# Fitting a nanobody to a CoA-binding protein

A proline sits between a valine and a glycine in a surface loop of the target, a CoA-binding protein from a Betaproteobacteria bacterium. Its ring offers a small nonpolar surface, and its backbone carbonyl can accept a hydrogen bond. The binder is a 117-residue nanobody, numbered sequentially rather than by an antibody scheme. All structures and binding effects here are computed predictions, and experiments might show something different.

Target sequence: MRTPTQMPTQLRLVPGQRIAVVGLSAKPDRPSYDVSRAMQRFGFEIVPVNPNFAGDDILGVRCVASVMDIVGAVDIVDCFRKSMDMPSVAREVVRMSPLPQVLWMQLGVASAEAREIAQATGIAVVEDQCIKIAYMNQQ

Starting nanobody: EVQLVESGGGLVQTGGSLRLSCTASGSISSFNLMGWYRQVPGTQYELVAGIFRSGSTIYEDSVKGRFTISRDNAKNTLYLQMNSLKPEDTGMYYCAGSVPGRSGLSWGQGTQVTVSS

Backbone model:
């Protein structure tokens, strides 16, 4: 049985897209850092979001406390938070202006409540997938 | 499709400078990313320097402080100023860009940079 790897058009990952990474750690050995650094090298613009590191630079970019603190449009909100935290994150995401195209929950992260909140506004949702692997498979 | 044409490559000694230019057949102000990629024999393309629509820039670690990317939207031209060149900087340099709604990068034909010791 094969695993689907194809993405609908609105989920296609294109260099130059701006990604807000919620739960991005400053520690280089963490998956959130490794994955985000890889996406940055692929040509994606990374905005770190983590209240624990707000005001610090992560991957050369000043980290903010909340997606609501980001200046300018964001294409993708990429989440390394626990599944139980995702409804709260989704409630912030749906208040962004303009709305992002995608709420992306990383490996091990899934929330039906967060998905329902985001989808009600037209935001596409990905659950339990690594964005780095998804981009590499898209090639 | 927007065409990208590079120029400014050549042979230069270690410590020298080159300025690469990339002229687009259309407006570059709509690009989400414009950048310089390089390929050395036996490797994949690597983003050397990029400039996002926001004006934010990104550089490969090995070129930070030596290379400067810039753009002139009125001339539809992207630049890479390459200073303090090293033999490791040798490679084919490609201008590339992405626009909203396109599935991938538009690529130029490349310009060779060779840094001799």
């Amino acid at each position: 049985m094969r695993t689907p790897t194809q993405m609908p058009t609105q989920l296609r990952l294109v260099p130059g897209q701006r990604i807000a990474v919620v739960g991005l750690s400053a520690k280089p050995d963490r998956p959130s850092y490794d994955v985000s650094r890889a996406m940055q090298r692929f040509g994606f613009e990374i905005v770190p979001v983590n209240p624990n590191f707000a005001g610090d630079d992560i991957l050369g970019v000043r980290c903010v406390a909340s997606v609501m603190d980001i200046v300018g449009a964001v294409d993708i909100v990429d989440c390394f938070r626990k599944s139980m935290d995702m409804p709260s994150v989704a409630r912030e995401v749906v208040r962004m202006s303009p709305l992002p195209q995608v709420l992306w929950m990383q490996l091990g992260v899934a929330s039906a409540e967060a998905r329902e909140i985001a989808q009600a506004t037209g935001i596409a949702v990905v659950e339990d997938q690594c964005i780095k692997i998804a981009y590499m498979n898209q090639q | 499709e927007v065409q990208l044409v590079e120029s400014g490559g050549g042979l230069v000694q270690t410590g020298g400078s080159l300025r690469l230019s990339c002229t687009a057949s259309g407006s570059i102000s709509s690009f989400n990313l414009m950048g310089w990629y390089r390929q050395v024999p036996g490797t994949q393309y690597e983003l050397v320097a990029g400039i996002f629509r926001s004006g934010s820039t990104i550089y490969e670690d090995s070129v930070k402080g030596r290379f400067t990317i810039s753009r002139d939207n009125a001339k539809n031209t992207l630049y890479l100023q390459m200073n303090s060149l090293k033999p490791e900087d040798t490679g084919m340099y490609y201008c590339a860009g992405s626009v909203p709604g396109r599935s991938g990068l538009s690529w130029g034909q490349g310009t060779q940079v060779t840094v001799s010791s």

At the start, the binder's CDR1 and CDR3 loops meet the target loop around Pro15, while CDR2 reaches the target's Gly43, Phe44 and Glu45. Binder Asp61, in the framework, forms a salt bridge with target Arg37. Each mutant is compared with the parent sequence, meaning the best design so far.

## CDR3 and the proline loop

The first mutant, S98G, removes a CDR3 serine side chain that hydrogen-bonds to the backbone of target Pro15. The change is predicted to diminish binding sharply, and no reliable docking arrangement emerges. Glycine has no side chain to set against the proline and allows more backbone motion, either of which could unsettle the loop.

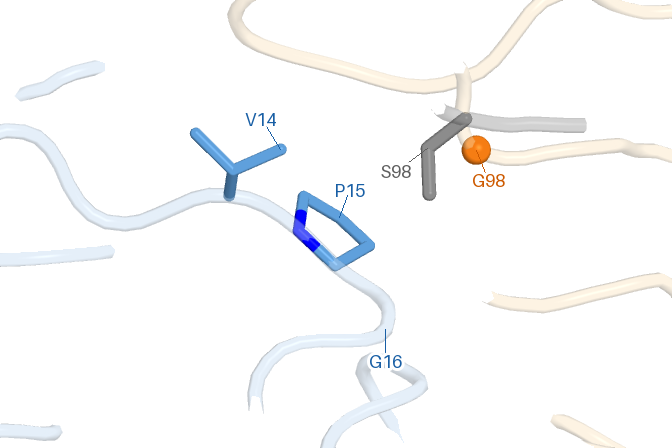
S98G beside target Val14, Pro15 and Gly16, with the old side chain gray, the new one orange and target residues blue, as in all close-ups. These views use one predicted model apiece and draw its polar contacts as dashes; a bond that most other predictions lack is treated as absent in the text.

Farther along CDR3, S103F replaces a serine that rests against target Arg12. Predicted binding is essentially unchanged, and the parent sequence stays. The phenylalanine also lies against Arg12, so there seems to be room for a ring but little reward for it.

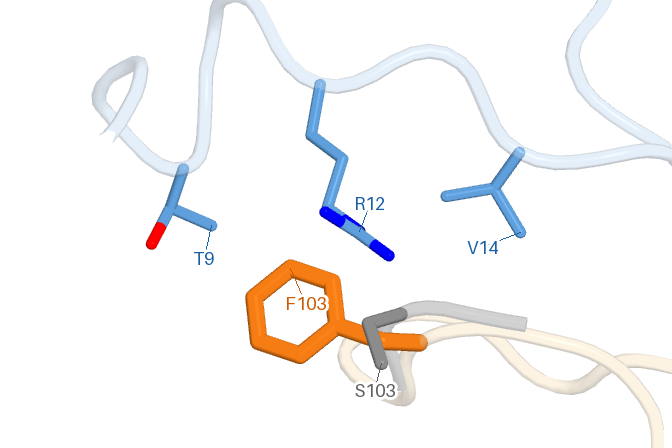
S103F with target Thr9, Arg12 and Val14.

The next mutant combines S56H, S98D and G104F. Binder Ser56 hydrogen-bonds to target Glu45, Ser98 bonds to the Pro15 backbone, and Gly104 only grazes target Val14. This combination is expected to be a much weaker binder, and its placement on the target is uncertain. An aspartate near a carbonyl or a ring in place of glycine could each be awkward, but the effects cannot be separated.

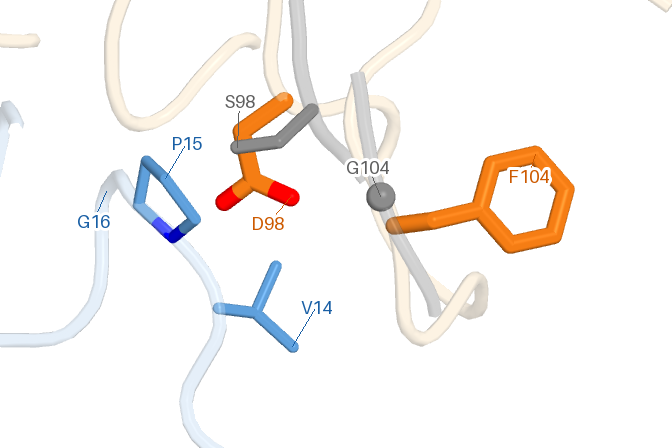
S98D and G104F near target Val14, Pro15 and Gly16.

S98E alone exchanges the serine bonded to target Pro15 for a longer, acidic residue. The mutant is expected to bind about as well as the parent sequence, which is retained. Glu98 lies against target Val14, probably through its methylene groups. The serine's hydrogen bond thus appears replaceable when another contact is available.

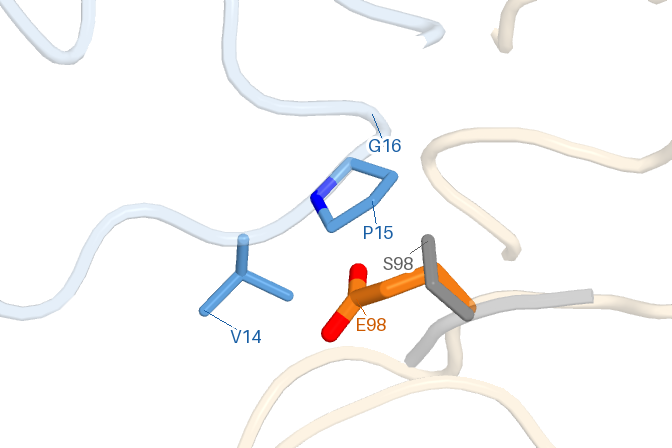
S98E with target Val14, Pro15 and Gly16.

## CDR1, CDR2 and their neighbors

L33Y, F52H and S54N alter the middle of the interface together. Binder Leu33 covers target Pro15, Gly16 and Gly43; Phe52 lies over target Gly16 and Gly43 through Glu45; and Ser54 hydrogen-bonds to Glu45. The set is predicted to diminish binding greatly, leaving no dependable model of the complex. More polar side chains may suit this glycine-rich surface poorly, though no single change can be blamed.

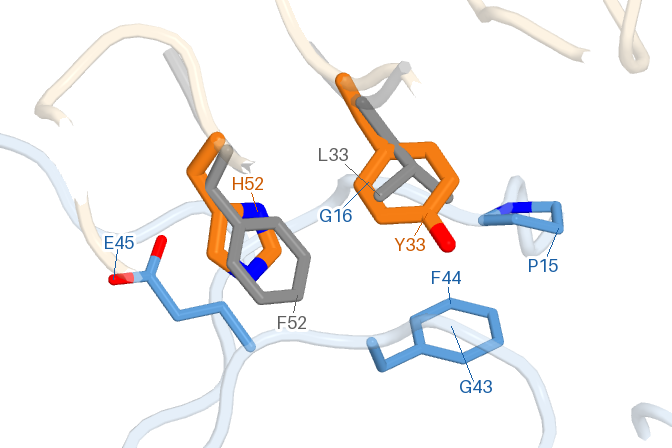
F52H and L33Y, laid onto the parent's pose, with target Pro15, Gly16, Gly43, Phe44 and Glu45.

S54K puts a positive charge in place of the CDR2 hydroxyl that bonds to target Glu45. A far weaker binder is expected, and the mutant finds no convincing position. Opposite charges might seem a good match, but lysine is perhaps too long for a spot where serine already reaches the carboxylate.

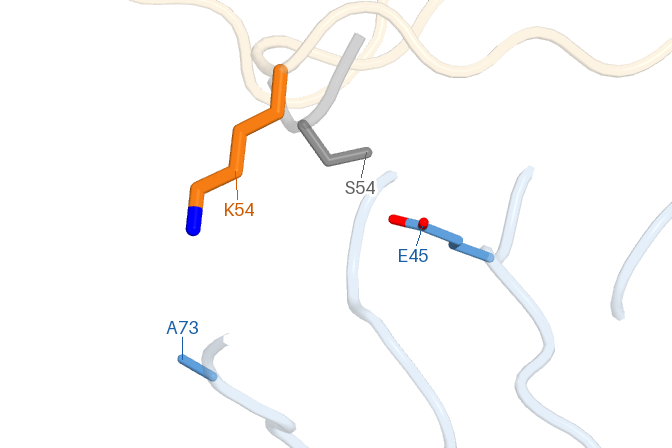
S54K with target Glu45 and Ala73.

Another mutant joins N32H in CDR1 to R102L and S103L in CDR3. The old residues respectively touch target Gly16, brush Val14 and rest on Arg12. Together the changes are predicted to diminish binding. Each replacement keeps its predecessor's partner, so the contacts do not explain the decline.

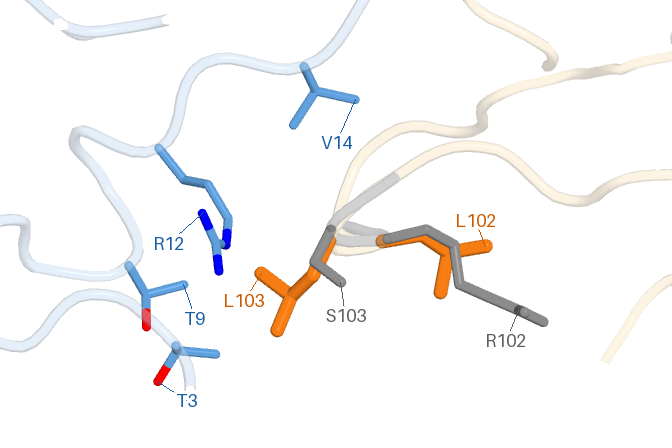
S103L and R102L with target Thr3, Thr9, Arg12 and Val14.

N32Y, S98N and S103Q replace the binder residues that meet target Gly16, the Pro15 backbone and Arg12, respectively. Predicted binding falls steeply, and the model cannot place the nanobody with confidence. Position 103 has already accepted a large residue, so suspicion leans toward the changes beside the proline loop, although neither is tested alone.

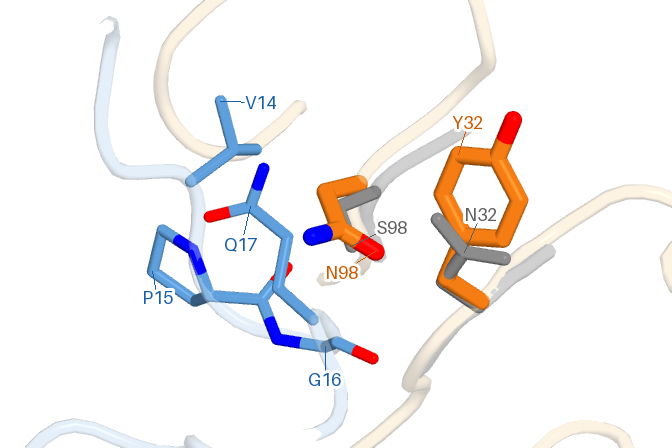
S98N and N32Y, laid onto the parent's pose, with target Val14, Pro15, Gly16 and Gln17.

## Side chains flanking the proline

L33I, S98A and R102S come next. Binder Leu33 spans target Pro15, Gly16 and Gly43, Ser98 bonds to the Pro15 backbone, and Arg102 just reaches target Val14. The mutant is expected to be a stronger binder and becomes the parent sequence.

Ile33 covers Pro15 and Gly16, Ala98 sets its methyl group against Pro15, and Ser102 lightly touches Val14 and Pro15. The nanobody shifts, so that its framework Tyr37 packs against target Arg41 and bonds to that residue's backbone, while binder Gln44 also hydrogen-bonds to Arg41. Binder Phe52 leaves Gly43, and Ser54 loses its bond to Glu45. Compact side chains may permit this new seating, but the credit belongs to the group.

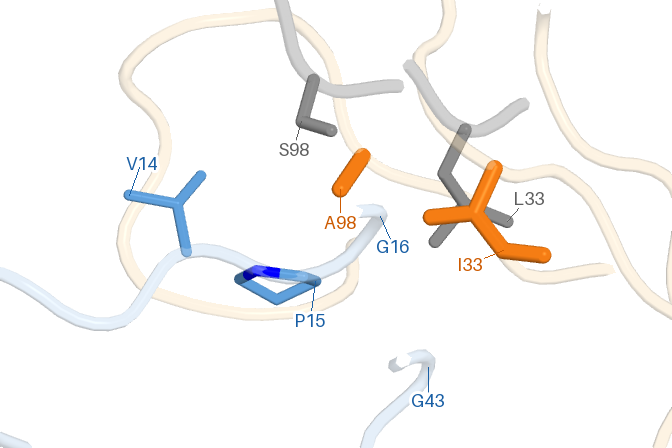
L33I and S98A with target Val14, Pro15, Gly16 and Gly43.

In CDR1, N32L is paired with M34L. Asn32 now only skims target Val14, Pro15 and Gly16, and Met34 has no persistent target contact. The pair is predicted to boost binding, and both changes are carried forward. Leu32 settles on Val14 and Gly16, a plausible nonpolar match, while Leu34 stays off the target and could act only indirectly. Binder Leu105 gains contact with Pro15, the backbone of binder Ser103 trades target Tyr135 for Gln138, and Tyr37 stops packing on Arg41.

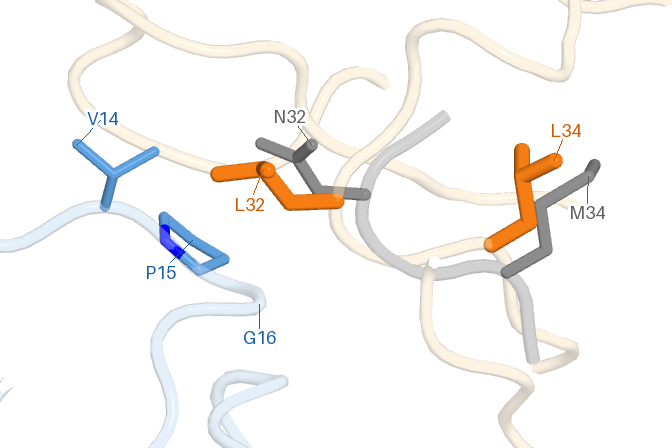
N32L and M34L with target Val14, Pro15 and Gly16.

## The CDR2 face and the edge of CDR3

L32A, F52R and I58P change a broad stretch of the binding face. Binder Leu32 contacts target Val14 and Gly16, Phe52 covers target Gly16, Phe44 and Glu45, and Ile58 meets target Gln40 and Gly60. The result is expected to be a far weaker binder.

Ala32 retains only Gly16, and Pro58 makes no lasting contact. Arg52 hydrogen-bonds to the backbone of target Gly43 and Phe44 and lies against Glu45. The nanobody moves, Ala98 leaves Pro15, and Tyr37 switches its bond from target Arg41 to Phe42. The new polar contacts apparently cannot repay the lost packing.

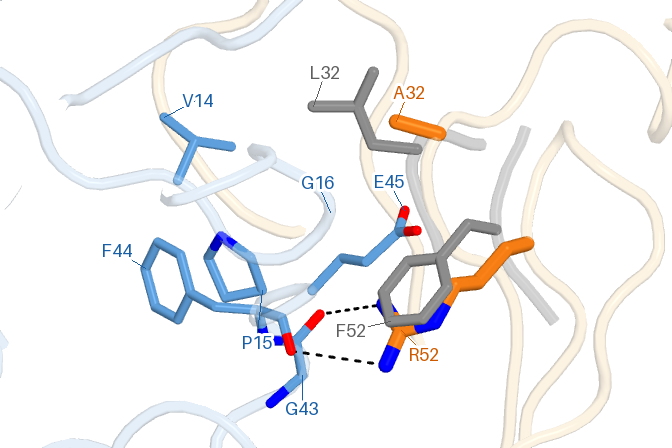
F52R and L32A with target Val14, Pro15, Gly16, Gly43, Phe44 and Glu45.

F52N by itself removes the ring lying across target Gly16, Phe44 and Glu45. It is predicted to diminish binding severely, with no trustworthy bound arrangement. Glycine leaves the target's backbone exposed to a flat aromatic face, and a small amide probably cannot cover the same area.

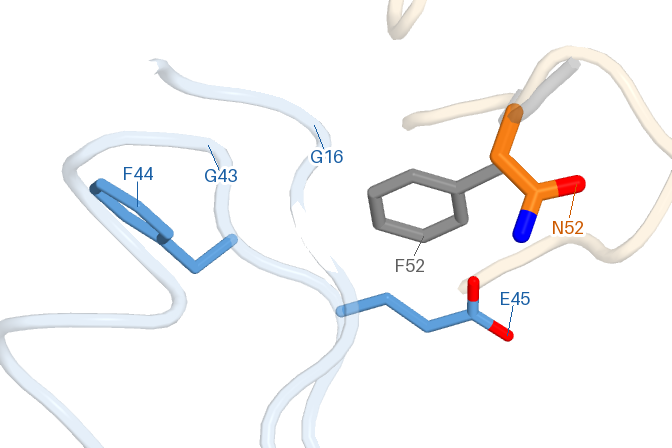
F52N, laid onto the parent's pose, with target Gly16, Gly43, Phe44 and Glu45.

S102R restores the starting arginine in CDR3, replacing a serine that lightly touches target Arg12, Leu13 and Val14. The expected result is a much weaker binder. Arg102 merely grazes Val14, but distant contacts change: Phe52 regains target Gly43 and Ser54 regains Glu45, while Tyr37 loses target Arg41, Ile58 loses Gly60 and Ser103 loses Gln138. This partly undoes the earlier rearrangement, suggesting that Ser102 helps set how the whole nanobody sits.

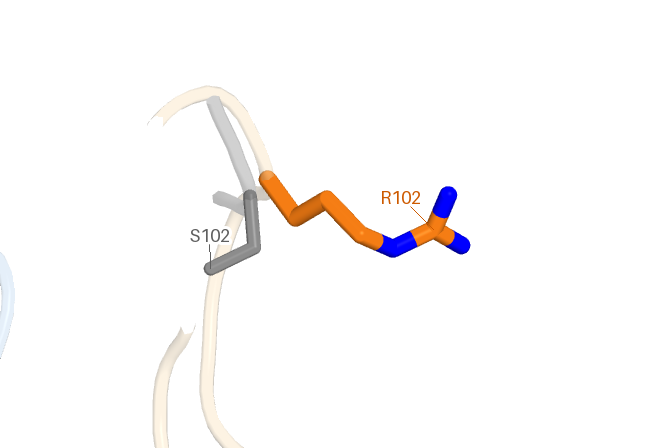
S102R, with the old binder laid onto the new pose and no target residue close enough to draw.

The following mutant carries L32N, S56K and G101Y. Binder Leu32 rests on target Val14 and Gly16, Ser56 is only just in touch with target Glu45, and the Gly101 backbone hydrogen-bonds to target Arg12. A large drop in binding is predicted. Asn32 gives up Val14, Lys56 only brushes target Glu45 and Val61, and Tyr101 has no regular partner. The Ile58 contact with Gly60 and the Ser103 bond to Gln138 also disappear. Any of these losses may contribute.

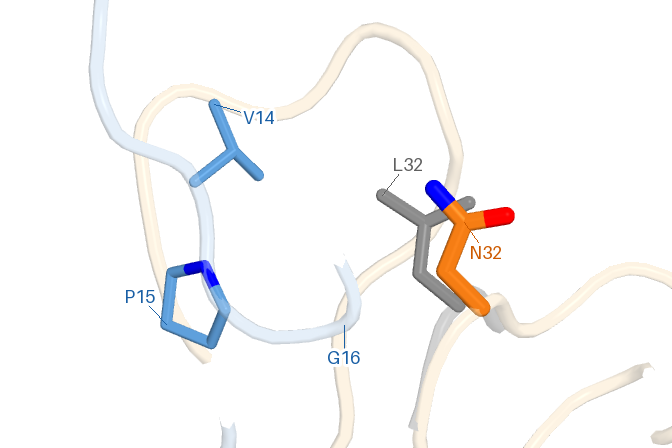
L32N with target Val14, Pro15 and Gly16.

T57I changes a CDR2 threonine that makes no sustained contact with the target. This change is predicted to boost binding, and it joins the parent sequence. Ile57 also stays off the target, yet the nearby Ser54 and Ser56 now hydrogen-bond to target Glu45. Isoleucine may steady the local backbone so that their hydroxyls point toward the carboxylate.

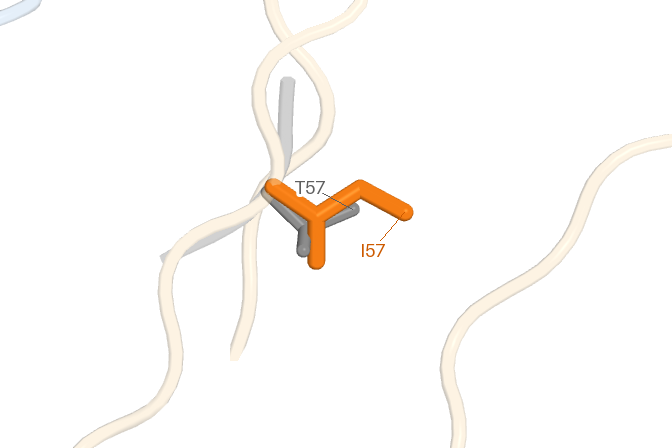
T57I, with no target residue close enough to draw.

## Around Pro15 and along CDR3

F52L, A98M and L105Q alter the ring over target Gly16, Phe44 and Glu45, along with binder Ala98 and Leu105, which both press on target Pro15. This mutant is expected to be a far weaker binder and has no well-defined position on the target. Losing the flat ring, enlarging position 98 and making position 105 polar are all possible causes.

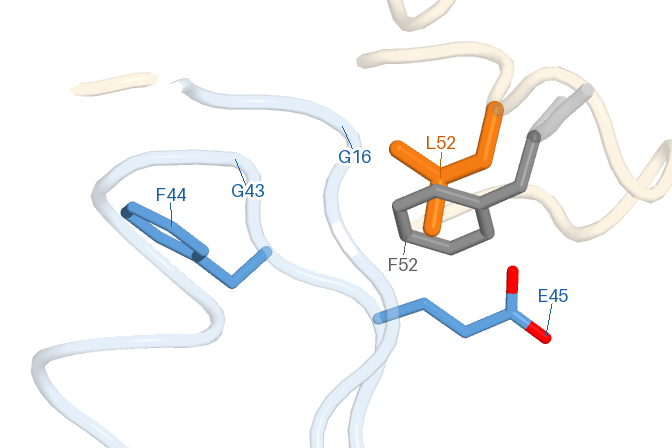
F52L with target Gly16, Gly43, Phe44 and Glu45.

V99T and S102G act at the margin, where binder Val99 skims target Val14 and Ser102 skims target Arg12, Leu13 and Val14. The pair is predicted to diminish binding. Both replacements still brush Val14, but Ala98 leaves Pro15. Target Arg41 loses its bonds to binder Tyr37 and Gln44 and instead meets binder Glu46 and the Leu47 backbone. An altered CDR3 shape may be disturbing the framework contacts.

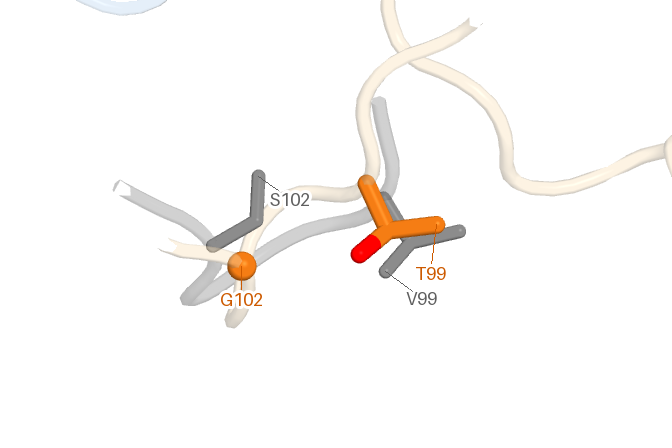
S102G and V99T, with the old binder laid onto the new pose and no target residue close enough to draw.

A98P and S103G replace the alanine against target Pro15 and a serine whose backbone now bonds to target Gln139. A markedly weaker binder is expected. Pro98 contacts target Val14 instead, and Gly103 makes only glancing contacts with target Arg12, Leu13, Val14 and Gln138. Binder Leu32 loses Val14, and Arg41 again exchanges Tyr37 and Gln44 for the Leu47 backbone. Proline restricts a backbone and glycine frees it, so either could reshape CDR3.

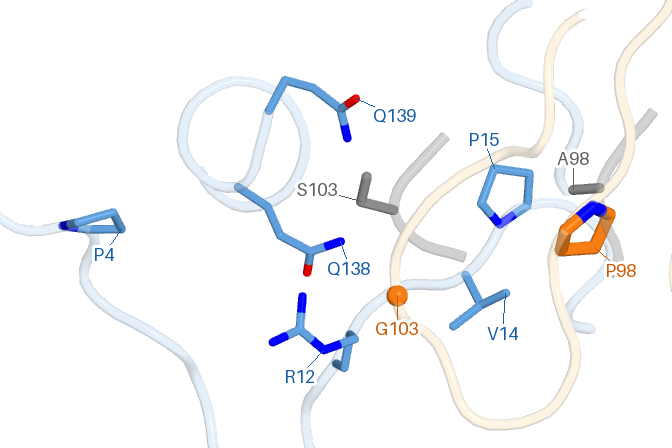
S103G and A98P with target Pro4, Arg12, Val14, Pro15, Gln138 and Gln139.

## What the target favors

The best design is the T57I mutant, which differs from the start by N32L, L33I, M34L, T57I, S98A and R102S. It is expected to be a much stronger binder than the starting nanobody, and its interface is modelled with confidence.

Final sequence: EVQLVESGGGLVQTGGSLRLSCTASGSISSFLILGWYRQVPGTQYELVAGIFRSGSIIYEDSVKGRFTISRDNAKNTLYLQMNSLKPEDTGMYYCAGAVPGSSGLSWGQGTQVTVSS

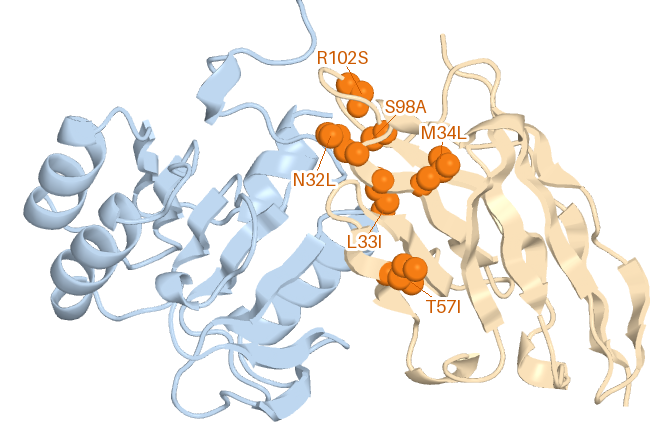
The whole final complex, with the target pale blue, the binder pale orange and side chains that differ from the start as orange spheres.

The predictions favor nonpolar cover for target Val14, Pro15 and Gly16, supplied by binder Leu32, Ile33, Ala98 and Leu105. They also favor an aromatic ring at binder position 52, across target Gly16, Phe44 and Glu45. Every mutant lacking that phenylalanine fares much worse, although only asparagine is tested alone.

Around this core, the models favor short hydroxyl side chains at binder positions 54 and 56 for target Glu45, supported indirectly by Ile57. Binder Ile58 rests on target Gly60, and the Ser103 backbone bonds to target Gln139. In the framework, Tyr37 and Gln44 hydrogen-bond to target Arg41, an arrangement that appears to benefit from serine at 102.

The clearest choices to avoid are glycine at binder position 98, asparagine at 52, lysine at 54 and a return to arginine at 102. Extra bulk at 103 brings no predicted gain on its own. Overall, the predictions favor close nonpolar packing on the proline loop, with short polar side chains beside the glutamate.